The target is the twin-arginine translocation pathway signal protein from Rhodobacterales, or possibly one domain of it.

Target sequence: MPKDRVCATDTALPVTRRAALTGAAALAASLPPASSVMAGASEDPILPLYREWVQARKDWYALADLPGNEDWDSPETIEAQDREDRAFWALCDLTPCSMEGVAALAHVLWVLDGPSVVPTHPEYADQCAWPENRLLAAIWRAGSGQTGLPGAA

Starting minibinder sequence: NEGLTLFERVSRLYRAFRAARAGRPGDADDDDAIDAVLSQPKPEAFELFRKVVKHNPPPDGGPPPTPRQLGDLFLDFIDFLEAVAAAR

Backbone model:
């Protein structure tokens, strides 16, 4: 049997049982996944936590090089770390119910275990070619409908 | 110049740092890796460090560090690398 049991019961995908697999790898770059709030349903609970995780990291980075914050112990820095940590552990307890939620978790995992250098570093392209990073980027592309790599935006 | 990635070379530096904190001799003589870490803005080097720590758990086990502990550990690691670089 196809994987209907995974896609048909709990996802916010289009109501057809096979929509998530439409547009196989050859079309992934050109076909966004179904954007996925079903009529009358609430948003995937992954997504507000993911947005908080993103915002907390952005807030931390804005503080990290400020003069006087060299020990990373300002109340604002600690608060941003706490928000990131709470969002992260909450995300770990959830299963996504939308392709956007799948892409969100793939992005979180890319940050945690993807390439270990920034995109401008000479080793970045080689690390993106590691099999585990290629697989994770493919999951992110399928879930987000975007091309390229997580974190490019 | 063994073809090791920056990640593997910084992992070796981290294990030397951990050994030094435990009072054991360690060899931290990879000058190019030290310079690569120290030439980055600290937040970027910290992202590499997070992954290094995750993939190099302590031999005795124990819980992973909290985000605050990890930040403090990173800043100590930078001080260690600066001391090694100054001694060159």
């Amino acid at each position: 049997m196809p994987k209907d049991r995974v896609c048909a019961t709990d996802t916010a995908l289009p109501v057809t049982r096979r929509a998530a697999l439409t547009g196989a790898a050859a079309l992934a770059a050109s076909l966004p996944p179904a954007s996925s709030v079903m009529a009358g349903a609430s948003e995937d609970p992954i997504l507000p936590l993911y947005r908080e995780w993103v915002q907390a990291r952005k807030d931390w980075y804005a503080l990290a090089d400020l003069p006087g914050n060299e020990d990373w112990d300002s109340p604002e820095t600690i608060e941003a770390q706490d928000r990131e940590d709470r969002a992260f552990w909450a995300l770990c307890d959830l299963t996504p119910c939308s392709m956007e939620g799948v892409a969100a978790l793939a992005h979180v995992l890319w940050v945690l275990d993807g390439p270990s250098v920034v995109p401008t570093h000479p080793e970045y392209a080689d690390q993106c070619a590691w099999p585990e990073n290629r697989l994770l980027a493919a999951i992110w592309r399928a879930g987000s409908g975007q091309t390229g790599l997580p974190g490019a935006a | 110049n063994e073809g090791l990635t920056l990640f593997e070379r910084v992992s070796r530096l981290y294990r030397a740092f951990r050994a030094a904190r435990a009072g054991r001799p360690g060899d931290a003589d990879d000058d190019d890796a030290i310079d690569a870490v120290l030439s980055q803005p600290k937040p970027e080097a910290f992202e590499l460090f997070r992954k290094v720590v995750k993939h190099n758990p302590p031999p005795d086990g124990g819980p992973p560090p909290t985000p605050r502990q990890l930040g403090d550990l990173f800043l100590d690691f930078i001080d260690f690398l600066e001391a090694v670089a100054a001694a060159r």

All structures and outcomes described here are computed predictions, and none has been measured.

If the starting binder is edited by L6F, P41R and R50K, it is predicted to bind more strongly. In a binder loop, R41 forms a salt bridge with target D65 where proline had no steady partner. On helix 1, F6 keeps leucine's contact with target H121 and its backbone hydrogen bond to E123. On helix 3, K50 loses arginine's salt bridge to target E84 and remains near the like charge of R57. The new charge pair may drive the gain, but no swap is isolated. All three pass into the parent, the design on which the next step builds.

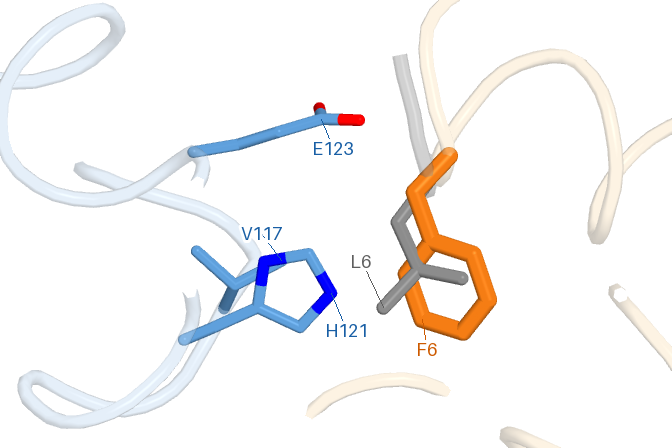
L6F beside target V117, H121 and E123, with the old side chain gray, the new one orange and target residues blue. Throughout, dashed lines are the polar contacts of just the one model drawn; some don't hold up in repeat predictions, and the text doesn't count them.

If E44V, E47L and P67R are introduced, binding is expected to weaken. Binder E47, on helix 3, makes a salt bridge with target R57 and a hydrogen bond to Y61; leucine touches Y61 and V118 but can form neither bond. That loss plausibly outweighs the salt bridge that R67, on helix 4, gains with target E84. Binder position 44 meets target V118 either way. The parent is retained.

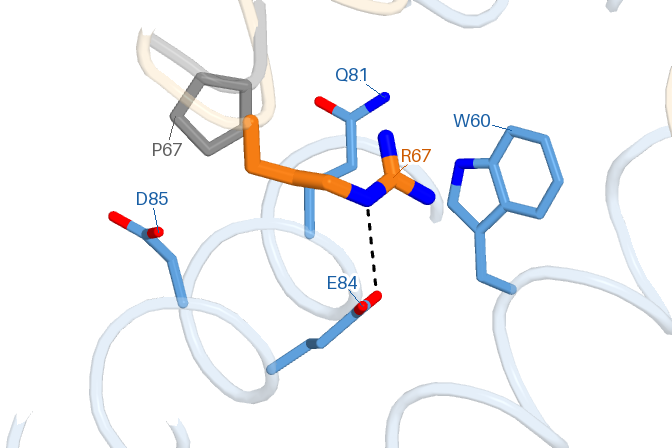
P67R with target W60, Q81, E84 and D85.

Swapping in L48I leaves predicted binding about the same. This helix 3 side chain shifts its contact from target S116 to V117, apparently an even trade along one loop for an aliphatic residue of equal size. The parent keeps leucine.

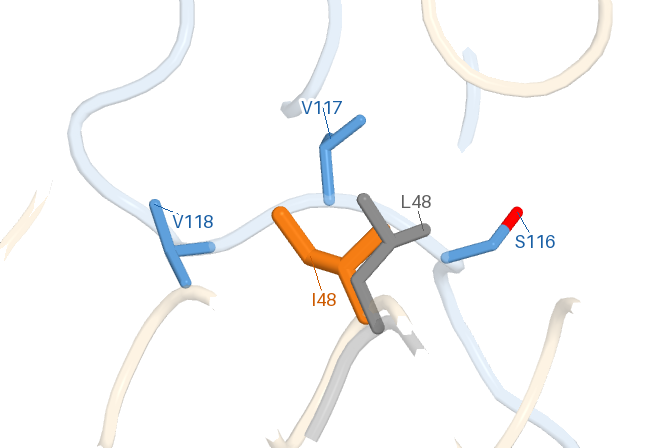
L48I beside target S116, V117 and V118.

For G61D, the computed change in binding is an increase. Neither glycine nor aspartate in this binder loop has a steady target partner, so the contacts do not explain the gain. D61 joins the parent.

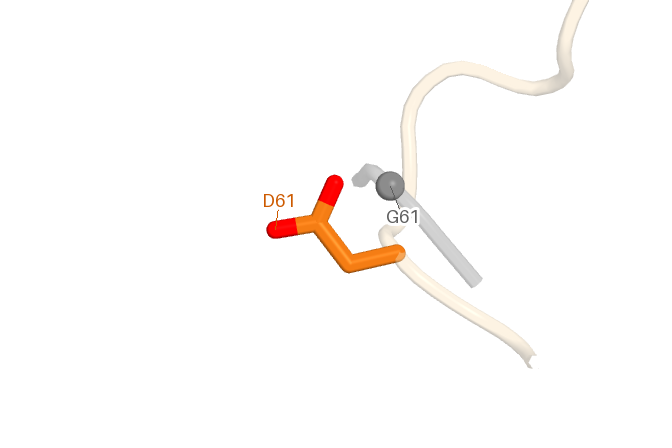
G61D, with no target residue near enough to be drawn.

Edited by F74Y, the binder is predicted to hold the target less strongly. Both rings, on helix 4, lie against target W72. The added hydroxyl gains no hydrogen bond to the target and may be costly to withdraw from water. Phenylalanine stays.

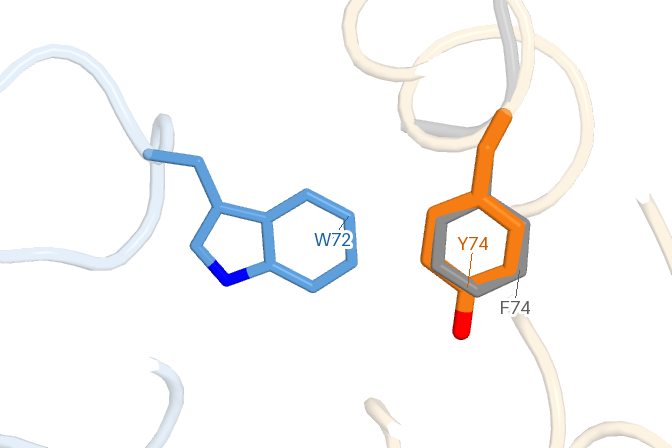
F74Y against target W72.

If P43A, E47V and L48A are introduced into helix 3, modelled binding weakens. Binder P43 nestles among target W60, Y61, A64 and D65, whereas alanine reaches only Y61. Valine gives up the bonds of E47 to target R57 and Y61, and A48 trades target S116 for V117. Contacts gained elsewhere, including binder P64 with target W89, seem insufficient to compensate, and the swaps are dropped.

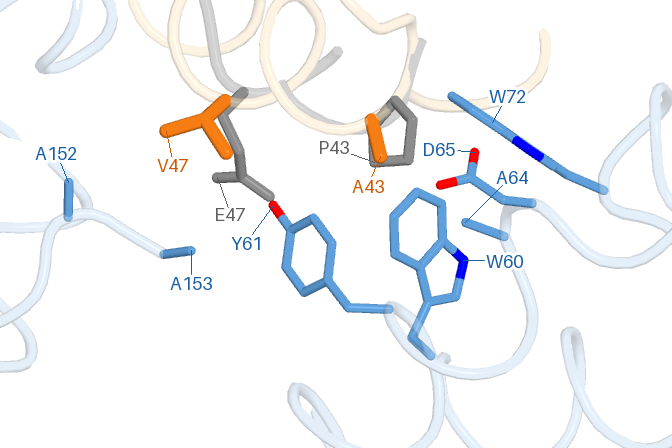
P43A and E47V with target residues including W60, Y61, A64 and D65.

Swapping in T5K, P43M and E47W gives a far weaker predicted binder. The binder's loop residue T5 only grazes target E123, while P43 and E47 are closely engaged around target Y61. The variant cannot be placed reliably, so its contacts are unknown. Crowding and the loss of glutamate's charge are possible causes. The parent stands.

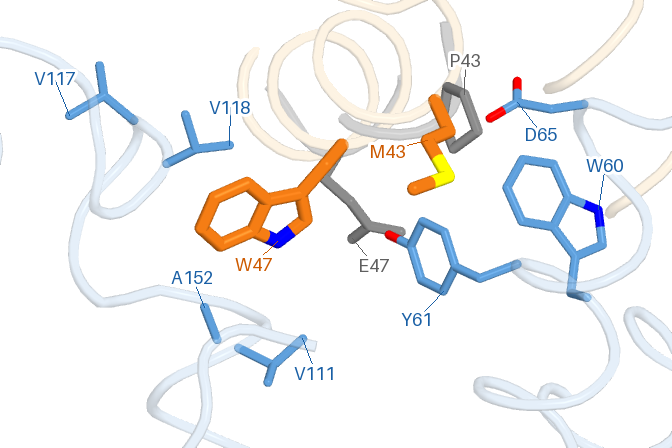
P43M and E47W near target W60, Y61, D65, V117 and V118.

For F46V, E47F and H55M, all on helix 3, the predicted change is a large decrease in binding. In the parent, F46 rests against target W60 and W72, E47 pairs with target R57, and H55 scarcely reaches target D113. No dependable complex emerges, but valine would offer the tryptophans less surface, and phenylalanine cannot form a salt bridge. None is kept.

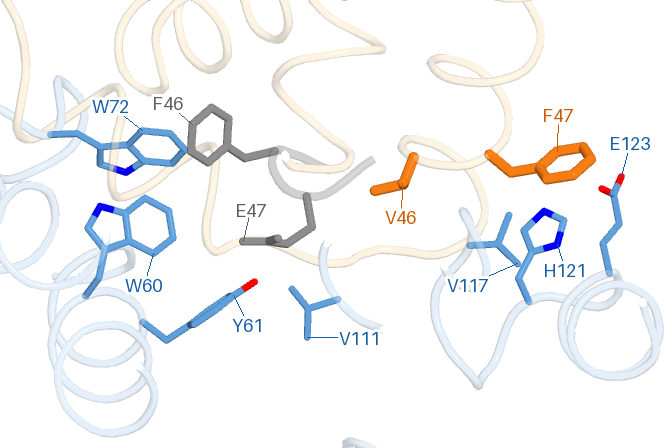
E47F and F46V laid onto the parent's pose, with target residues including W60, Y61 and W72.

If the parent is edited by F6K, it is expected to bind much less strongly. Lysine still touches target H121, but the backbone hydrogen bond to target E123 disappears, and gains elsewhere do not make up the difference. Since leucine and phenylalanine both support that bond, a hydrophobic side chain may help seat this end of helix 1. F6 remains.

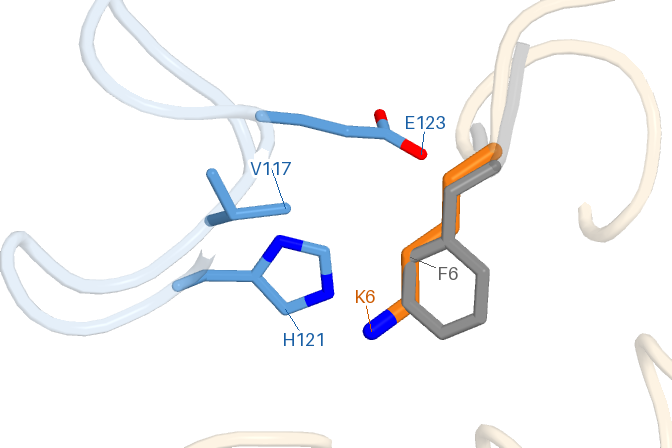
F6K beside target V117, H121 and E123.

If P43N is introduced, predicted binding weakens sharply. Asparagine still meets target W60, Y61 and A64 and adds a hydrogen bond to D65, while binder H55 gains one to target D113. The contacts alone therefore do not explain the loss. This step isolates position 43 and suggests that proline's rigid, nonpolar ring suits the aromatic patch, or shapes the start of helix 3, in a way that extra hydrogen bonds cannot replace. Proline is retained.

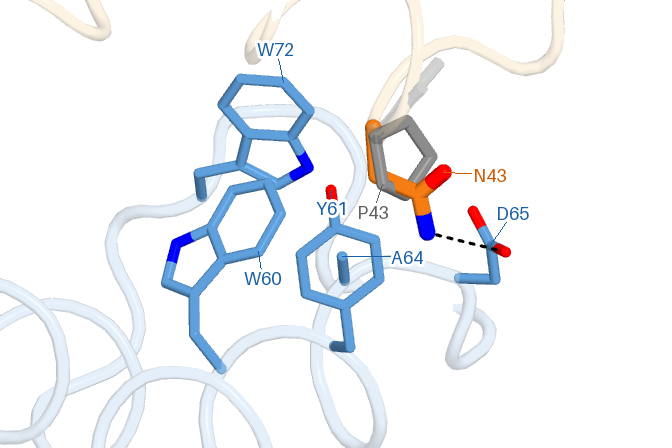
P43N among target W60, Y61, A64, D65 and W72.

Swapping in E47D, K50Y and R68V leaves a much weaker binder in the prediction, with no trustworthy placement on the target. Aspartate keeps the charge of E47 but may be too short to reach target R57 and Y61. Valine lacks the side-chain donors with which R68, on helix 4, can bond to the backbone of target W72. Any benefit from removing binder K50's charge near target R57 is hidden, and the parent is unchanged.

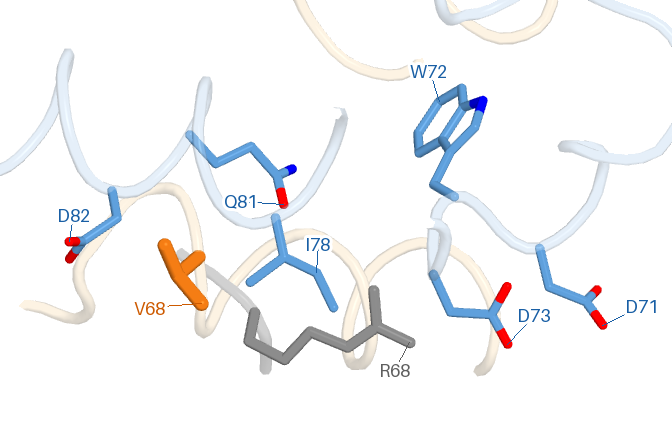
R68V near target D71, W72, D73 and I78.

For L48F, the modelled change in binding is a decrease. The ring touches target V117 as well as leucine's partner S116, but binder R68 loses its contact with target D73. Given that isoleucine is tolerated, the larger ring may push the binder slightly out of position. Leucine stays.

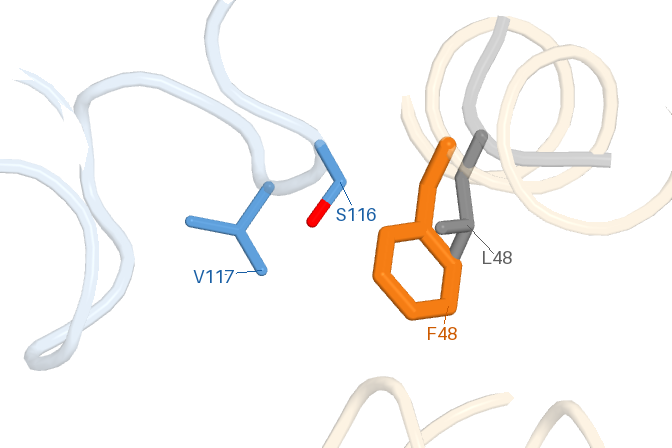
L48F against target S116 and V117.

Edited by K42S, P43E and R68M, the binder is predicted to bind far less strongly. In the parent, both K42 and R68 engage target W72, and P43 lies against target D65. The variant's arrangement is uncertain, but removing two positive charges and adding a negative one probably suits this acidic region poorly. The swaps are discarded.

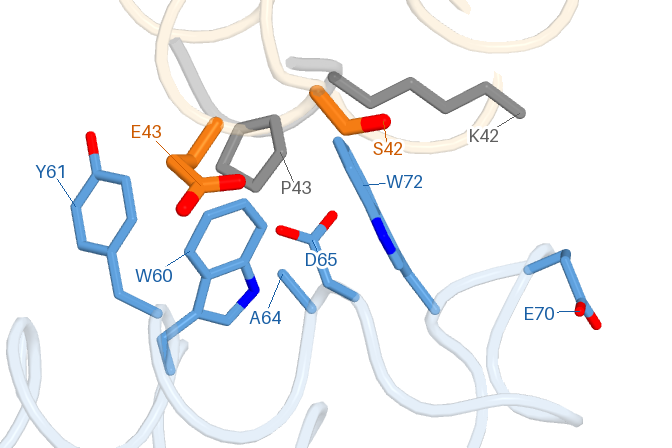
P43E and K42S overlaid on the parent's pose, near target W60, Y61, D65, E70 and W72.

If F7L and P67L are introduced, binding is predicted to improve. On helix 4, the parent's P67 touches only target D85, whereas leucine extends across Q81, E84 and D85 and makes a backbone hydrogen bond to D85. Replacing proline frees a backbone NH, which may account for that bond. On helix 1, L7 keeps phenylalanine's contact with target S116. Binder T5, K54 and P64 also gain contacts with target W130, L112 and W89, respectively. P67L is the more visible change, although neither swap is tested alone, and both enter the parent.

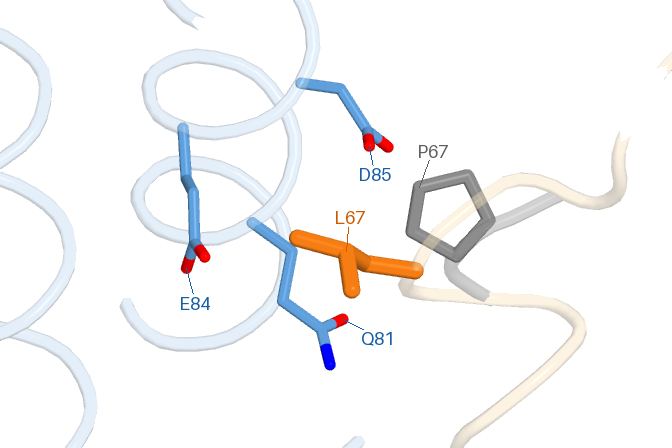
P67L beside target Q81, E84 and D85.

Swapping in R68T and F74M gives a binder expected to be far weaker. Binder R68 bonds to the backbone of target W72 and lies along D73 and I78, while binder F74 presses against W72. The new contacts cannot be assigned with confidence, but a short threonine and a flexible methionine could loosen helix 4 from this loop. Neither is carried forward.

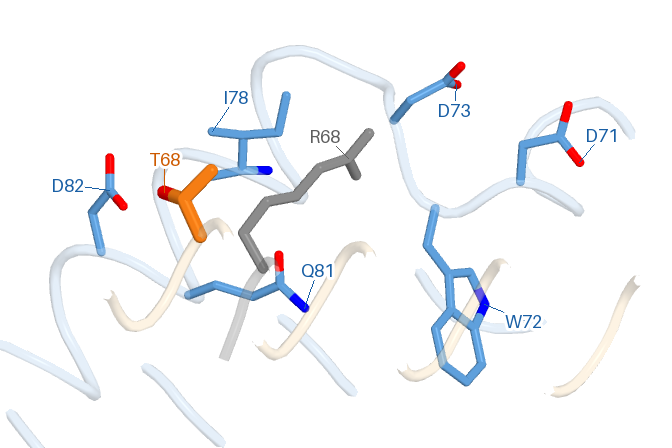
R68T laid onto the parent's pose, near target D71, W72, D73 and I78.

For K51G and F74R, the computed change is a steep fall in binding, and the bound arrangement is unresolved. Binder K51 runs along target D113, P115 and S116 and hydrogen bonds to the backbone of V111. Glycine removes that side chain and may destabilize helix 3, while arginine puts a charge where a nonpolar ring met target W72. The parent is kept.

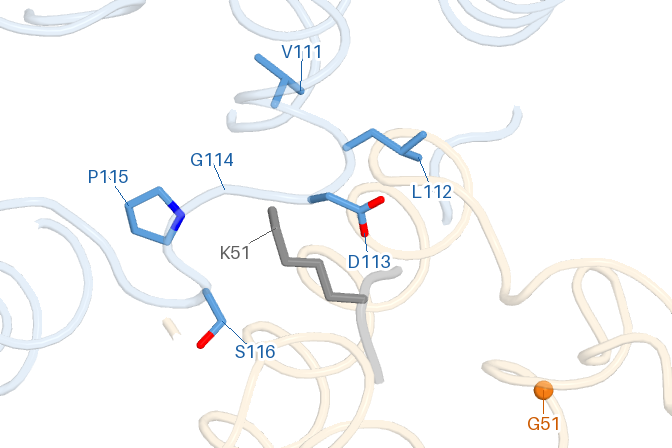
K51G overlaid on the parent's pose, beside target V111 through S116.

If the parent is edited by P43F and F46W, it is predicted to bind less strongly. Binder F43 keeps proline's partners, and W46 meets target W60 and W72 as phenylalanine did. The contacts give no clear reason for the decline, though the larger rings may fit less well. Both swaps are dropped.

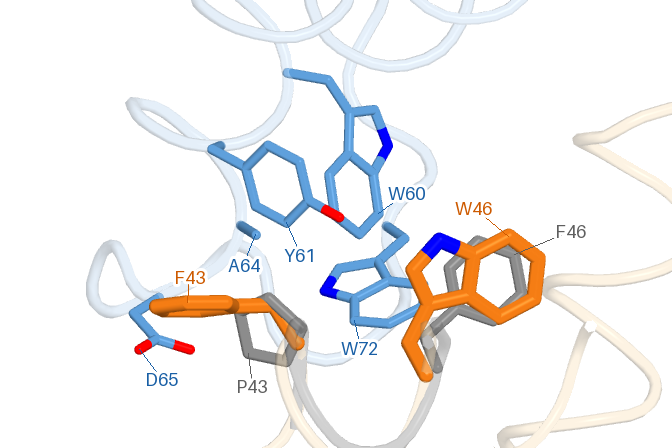
P43F and F46W among target W60, Y61, A64, D65 and W72.

The best design carries L6F, F7L, P41R, R50K, G61D and P67L. Its interface is confidently modelled, and it is predicted to bind far more strongly than the starting binder.

Final sequence: NEGLTFLERVSRLYRAFRAARAGRPGDADDDDAIDAVLSQRKPEAFELFKKVVKHNPPPDDGPPPTLRQLGDLFLDFIDFLEAVAAAR

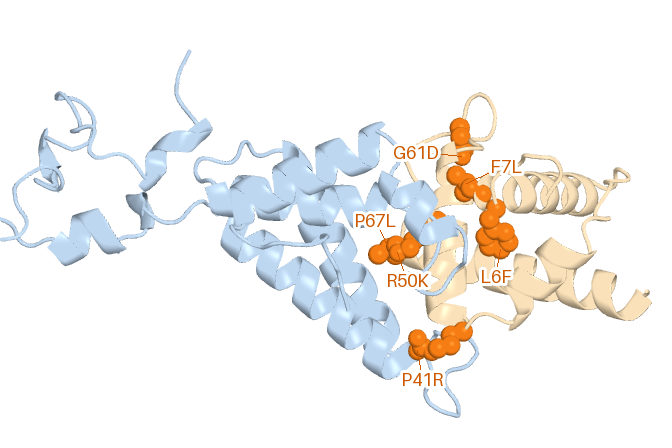
The final complex, with the target pale blue, the binder pale orange and side chains that differ from the start as orange spheres.

The predictions favor a binder that covers target W60, Y61 and W72 with nonpolar rings: proline at binder position 43 and phenylalanine at 46 and 74. Single swaps support the choices at 43 and 74, as well as a hydrophobic residue at 6 and leucine or isoleucine at 48. Around these, the favored designs pair binder E47 with target R57 and Y61, binder R41 and K54 with target D65 and D113, and binder K51 and R68 with the target's backbone. They also place leucine at 67 against the target helix bearing D85. These preferences rest on contacts and grouped swaps and are less certain, while aspartate at binder position 61 helps without a steady contact. The predictions disfavor polar or bulky replacements for P43, lysine at 6, an aromatic ring at 48, a hydroxyl on F74, and combinations that remove E47, K51 or R68.